The target was recombinase RecA from Thalassospira.

Target sequence, possibly a single domain: MKNYIQAGSSLLFVNATGATIASGSPVVVGSQIGVAAVDIADGESGTVQMCDVFSLPKSAGSAIVQGDAVIFDVAASAFVPSSEAPAEGDIVGACTAWEAAESAATSVVVKINTGVGTVTPA

Starting nanobody, numbered sequentially along the chain: DVQLVESGGGLVQPGGSLRLSCAASGFTSSIYVMGWFRQAPGKEREFIGAILISNGKTYYAVSEKGRFTISRDNSKNTLYLQMNSLRPEDTAVYYCAASRSQVISEGEEYLDYWGQGTLVTVSS

All structures and effects described here were computed, and none was confirmed by experiment.

## Design 1: L52->R

The mutation L52->R replaced a leucine in the binder's CDR2 that rested against target A16. It was strongly disfavored by the calculation. No reliable pose emerged, but a long, charged side chain was probably a poor match for this small nonpolar contact.

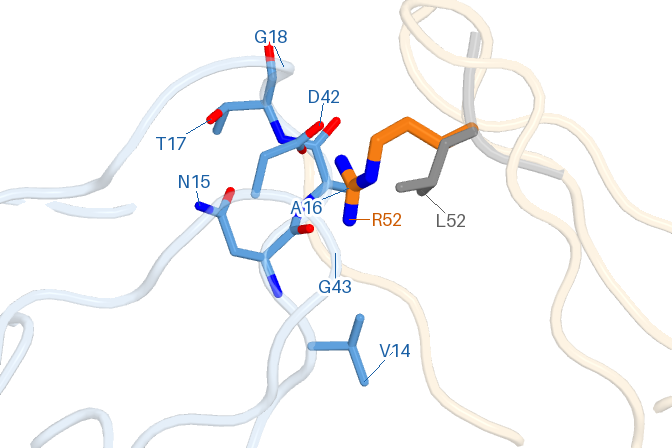
L52->R overlaid on the baseline pose, with the old side chain in gray, the new one in orange and target residues, including A16 and D42, in blue. The close-ups each come from a single predicted structure, whose polar contacts are dashed; the discussion ignores those that don't recur across predictions.

## Design 2: N55->Y

In CDR2, N55->Y changed an asparagine that hydrogen-bonded to target D42. The design scored far below the baseline and could not be placed with confidence. The aromatic ring may have been too bulky for this polar site.

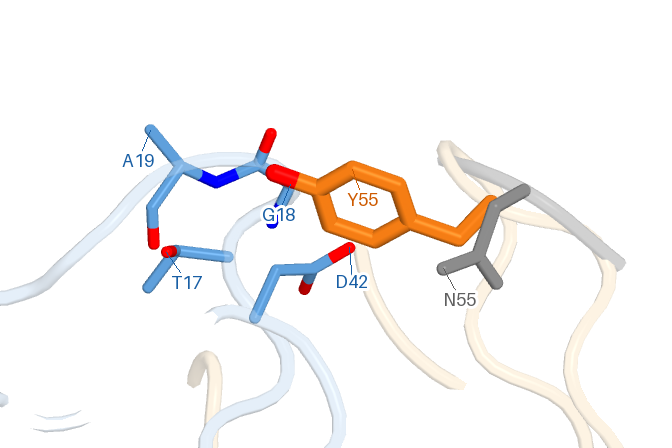
N55->Y overlaid on the baseline pose near target G18 and D42.

## Design 3: S101->D

The CDR3 serine replaced in S101->D formed a hydrogen bond with the backbone of target G30. The predicted effect was strongly negative. The pose was uncertain, though a negative charge could have been costly to bury beside the target's backbone and valines.

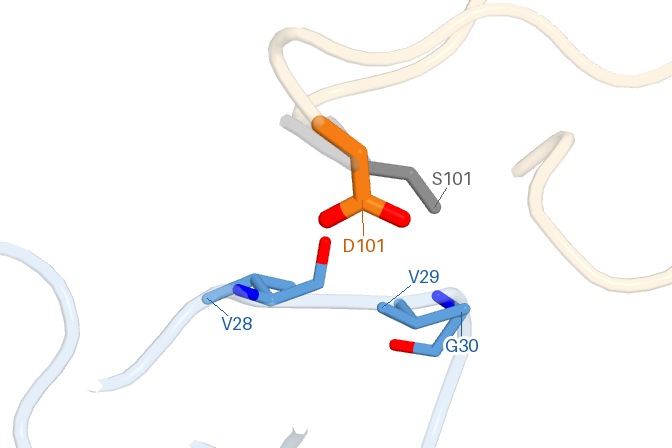
S101->D overlaid on the baseline pose beside target V28, V29 and G30.

## Design 4: R100->H

R100->H shortened a CDR3 residue that lay against target E88 and G89. This design scored above the starting nanobody and became the baseline. H100 kept both contacts and added target V119. Elsewhere, binder T28 met target E88, binder Y110 met target F13, and binder S101 hydrogen-bonded to the backbone of target V28, while binder K57 lost its bond to target G43. The gain may have reflected this wider resettling more than histidine itself.

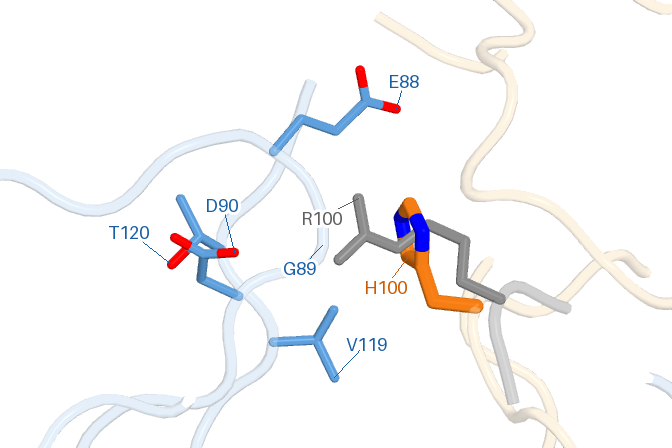
R100->H with target E88, G89 and V119.

## Design 5: Q102->F

Q102->F altered a CDR3 residue whose backbone paired with those of target A16 and V28. The glutamine also touched target T17 and V28, and its side chain hydrogen-bonded to the V28 backbone. The calculation heavily disfavored the mutation and gave no dependable pose. Phenylalanine cannot make that side-chain bond, which likely contributed.

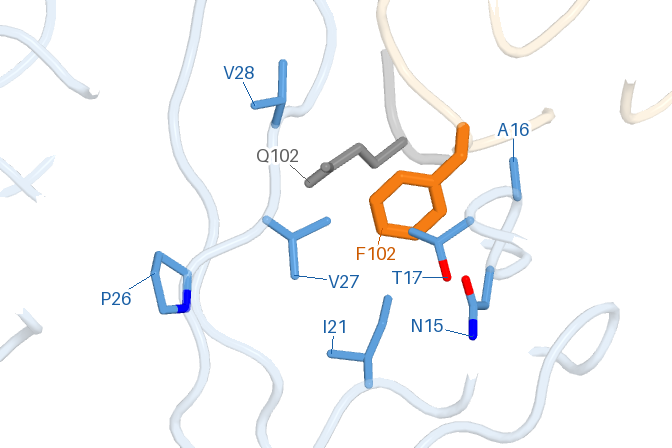
Q102->F overlaid on the baseline pose among target A16, T17 and V28.

## Design 6: Y32->W

In CDR1, Y32->W enlarged a ring that leaned on target T17. The design scored far below the baseline. Its placement was unresolved, possibly because the indole did not fit the space that held tyrosine.

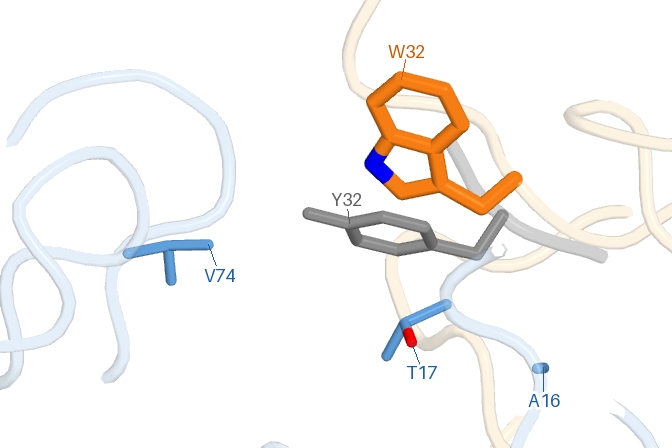
Y32->W overlaid on the baseline pose near target A16, T17 and V74.

## Design 7: S54->Y

S54->Y replaced a CDR2 serine that only grazed target T17 and G18. The predicted effect was large and negative. No trustworthy pose was obtained, but a rigid ring may have crowded this target loop.

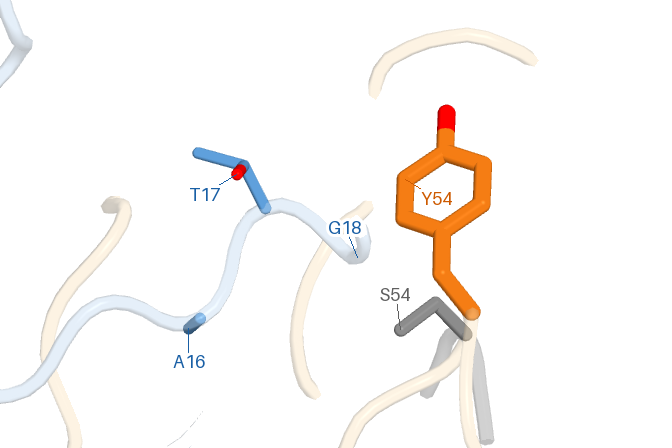
S54->Y with target A16, T17 and G18.

## Design 8: I104->F

The CDR3 isoleucine changed in I104->F contacted target V14 and A16 and paired with V14 backbone to backbone. The mutation was favored by the calculation and joined H100 in the baseline. F104 kept both interactions with V14 but no longer reached A16.

Binder Y32 now touched target A16, and binder K57 gained a salt bridge to target E44 and a hydrogen bond to the G43 backbone. Binder H100 lost target E88 and G89, and binder S101 lost its bond to target V28. The broader hydrophobic side chain may have seated the neighboring loops more favorably.

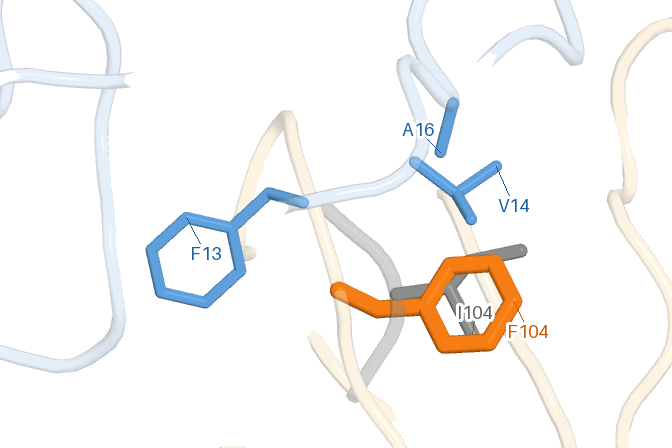
I104->F beside target F13, V14 and A16.

## Design 9: Y32->Q

Y32->Q removed the CDR1 ring that now covered target A16 and T17. The design scored below the baseline. Glutamine made only glancing contact with either residue, and a new contact between binder F27 and target E88 did not compensate. Together with the tryptophan result, this suggested a need for a ring of about tyrosine's size.

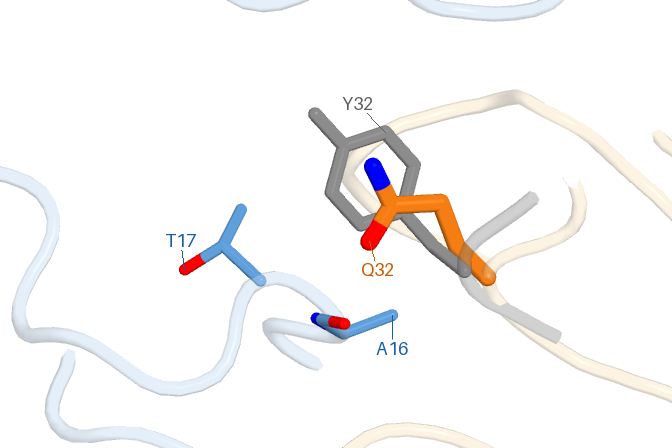
Y32->Q with target A16 and T17.

## Design 10: S54->R

S54->R lengthened the CDR2 serine at the fringe of target A16, T17, G18 and D42. The predicted effect was positive, and R54 was carried forward. Arginine lay against target T17 and G18, while binder V103 lost contact with target V14. No salt bridge to target D42 appeared, so the likelier benefit was a flexible chain that could follow the loop where tyrosine could not.

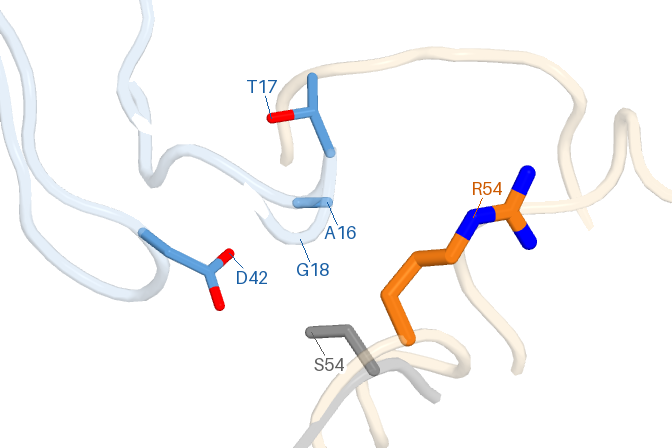
S54->R near target T17, G18 and D42.

## Design 11: Y59->Q

Y59->Q exchanged a CDR2 tyrosine that sat against target V14 and hydrogen-bonded to the backbone of target G43. It was strongly disfavored by the calculation, which left the pose undetermined. Glutamine probably could not supply both the ring's nonpolar surface and the hydroxyl's reach.

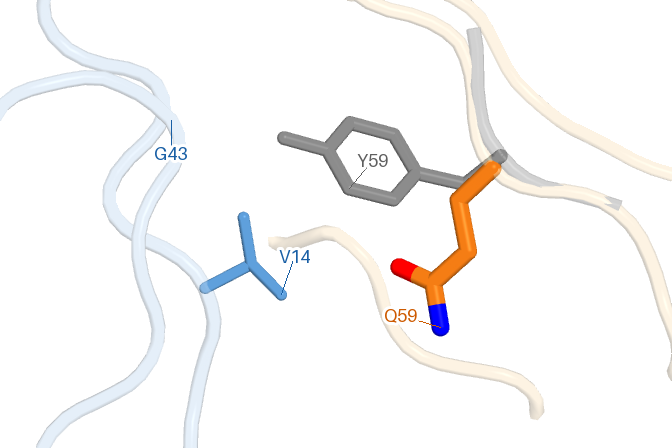
Y59->Q overlaid on the baseline pose with target V14 and G43.

## Design 12: N55->S

N55->S trimmed the CDR2 asparagine bonded to target D42. The design scored about level with the baseline, which kept N55. Serine lost the hydrogen bond and scarcely reached D42, suggesting that the bond was dispensable and that tyrosine had been penalized mainly for its bulk.

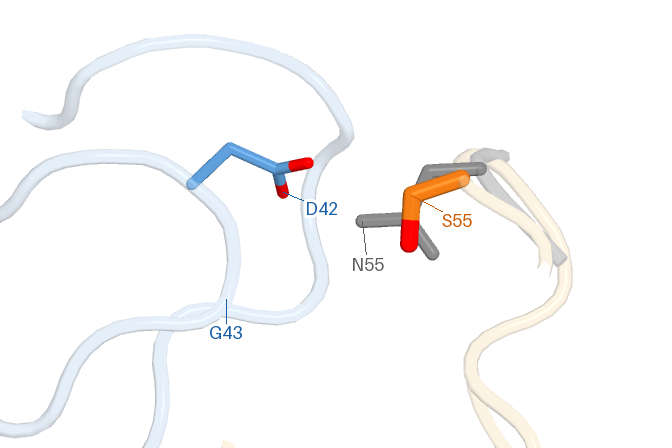
N55->S beside target D42 and G43.

## Design 13: H100->R

H100->R restored the starting residue at a CDR3 position that now touched only target V119. The predicted effect was roughly neutral, and H100 stayed. Arginine made the same contact, so histidine's earlier advantage apparently depended on the surrounding sequence, which had since acquired F104 and R54.

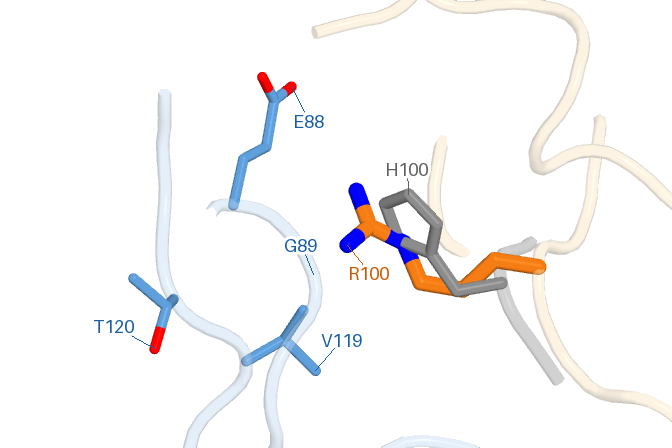
H100->R with target E88, G89 and V119.

## Design 14: G26->S

G26->S added a side chain at a CDR1 position with no consistent target contact. The calculation neither favored nor disfavored it, and it was not retained. Serine also stayed clear of the target, which probably explained the indifference.

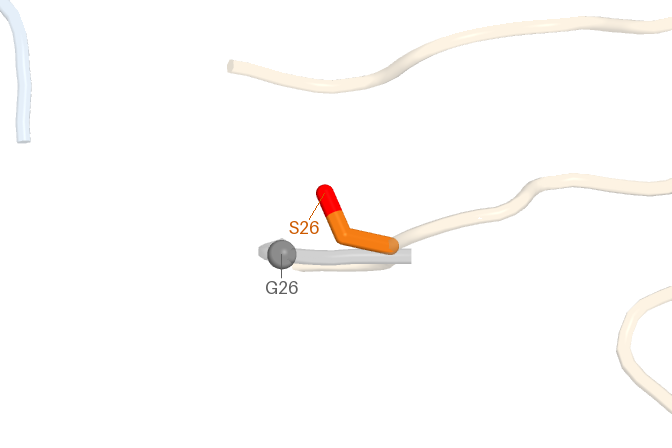
G26->S, with no target residue near enough to be drawn.

## Design 15: Y110->N

In CDR3, Y110->N replaced a tyrosine resting on target F13 and V29. The design scored below the baseline. Asparagine made no lasting contact, and binder Q102 lost target V27. The short polar side chain presumably left part of this hydrophobic patch uncovered.

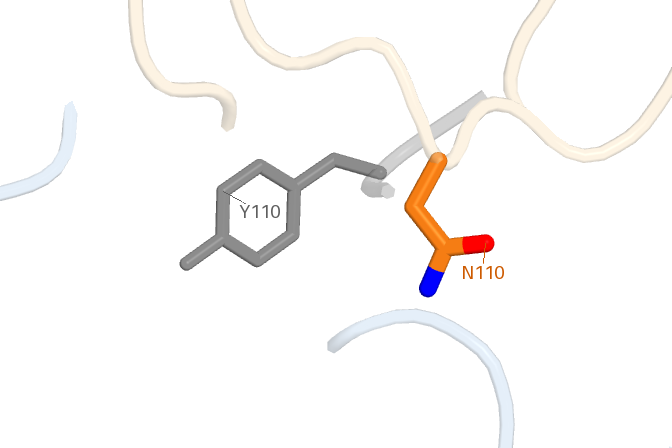
Y110->N with the baseline binder overlaid on the new pose and no target residue near enough to be drawn.

## Design 16: T28->N

T28->N altered a CDR1 threonine that had no stable target contact in the baseline. The predicted effect was negligible, and T28 was kept. Binder N28 hydrogen-bonded to target E88 and binder R54 to the backbone of target T17, while binder Q102 lost target V27. These changes may have offset one another, or the new bonds may have offered little over bonds to water.

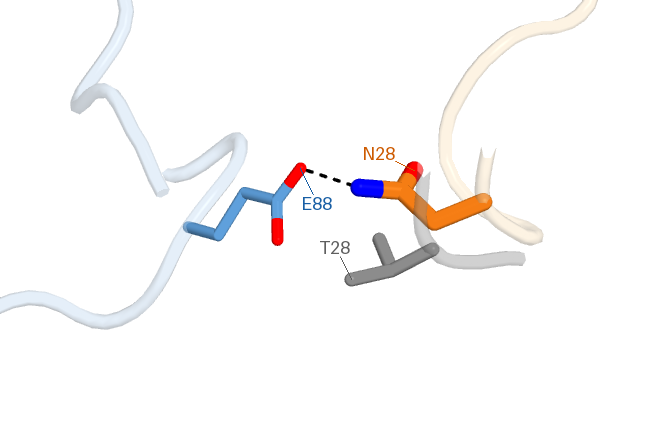
T28->N with target E88.

## What the predictions favored

Design 10, which combined R100->H, I104->F and S54->R, was the best overall. It scored far above the starting nanobody, and its interface was predicted with moderate confidence.

Final sequence: DVQLVESGGGLVQPGGSLRLSCAASGFTSSIYVMGWFRQAPGKEREFIGAILIRNGKTYYAVSEKGRFTISRDNSKNTLYLQMNSLRPEDTAVYYCAASHSQVFSEGEEYLDYWGQGTLVTVSS

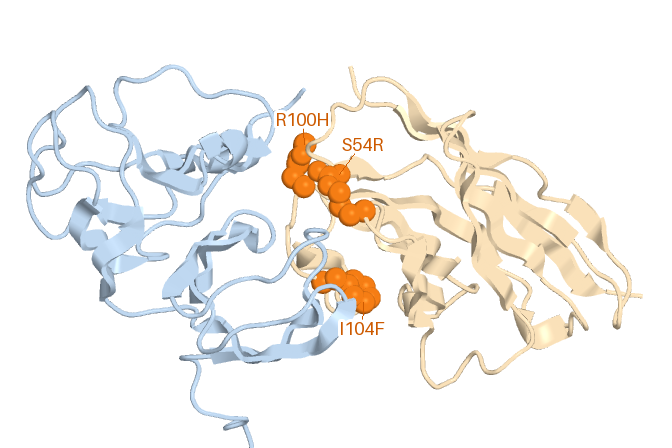
The final complex, with the target in pale blue, the binder in pale orange and the side chains that differ from the start as orange spheres.

The predictions favored a binder whose CDR3 paired its backbone, at positions 102 and 104, with target V14, A16 and V28, while binder V103, S105 and Y110 covered the hydrophobic surface of target F13, V27 and V29. Within CDR3, phenylalanine was preferred to isoleucine at 104 and tyrosine to asparagine at 110. The neutral polar side chains of S101 and Q102 supplied hydrogen bonds to the target backbone.

Around target V14 to G18, the calculation preferred binder tyrosines at 32 and 59, nonpolar leucine at 52 and flexible arginine at 54, with binder K57 forming a salt bridge to target E44 nearby. Binder position 55 accepted either small polar residue, position 100 took histidine or arginine in the final background, and the mutations at 26 and 28 mattered little.

In the binder, the predictions argued against introducing charge at 52 or 101, placing aromatic rings at 54, 55 or 102, enlarging the ring at 32, or trading the tyrosines at 32, 59 and 110 for smaller amides. Most of these preferences rested on only one or two substitutions per position.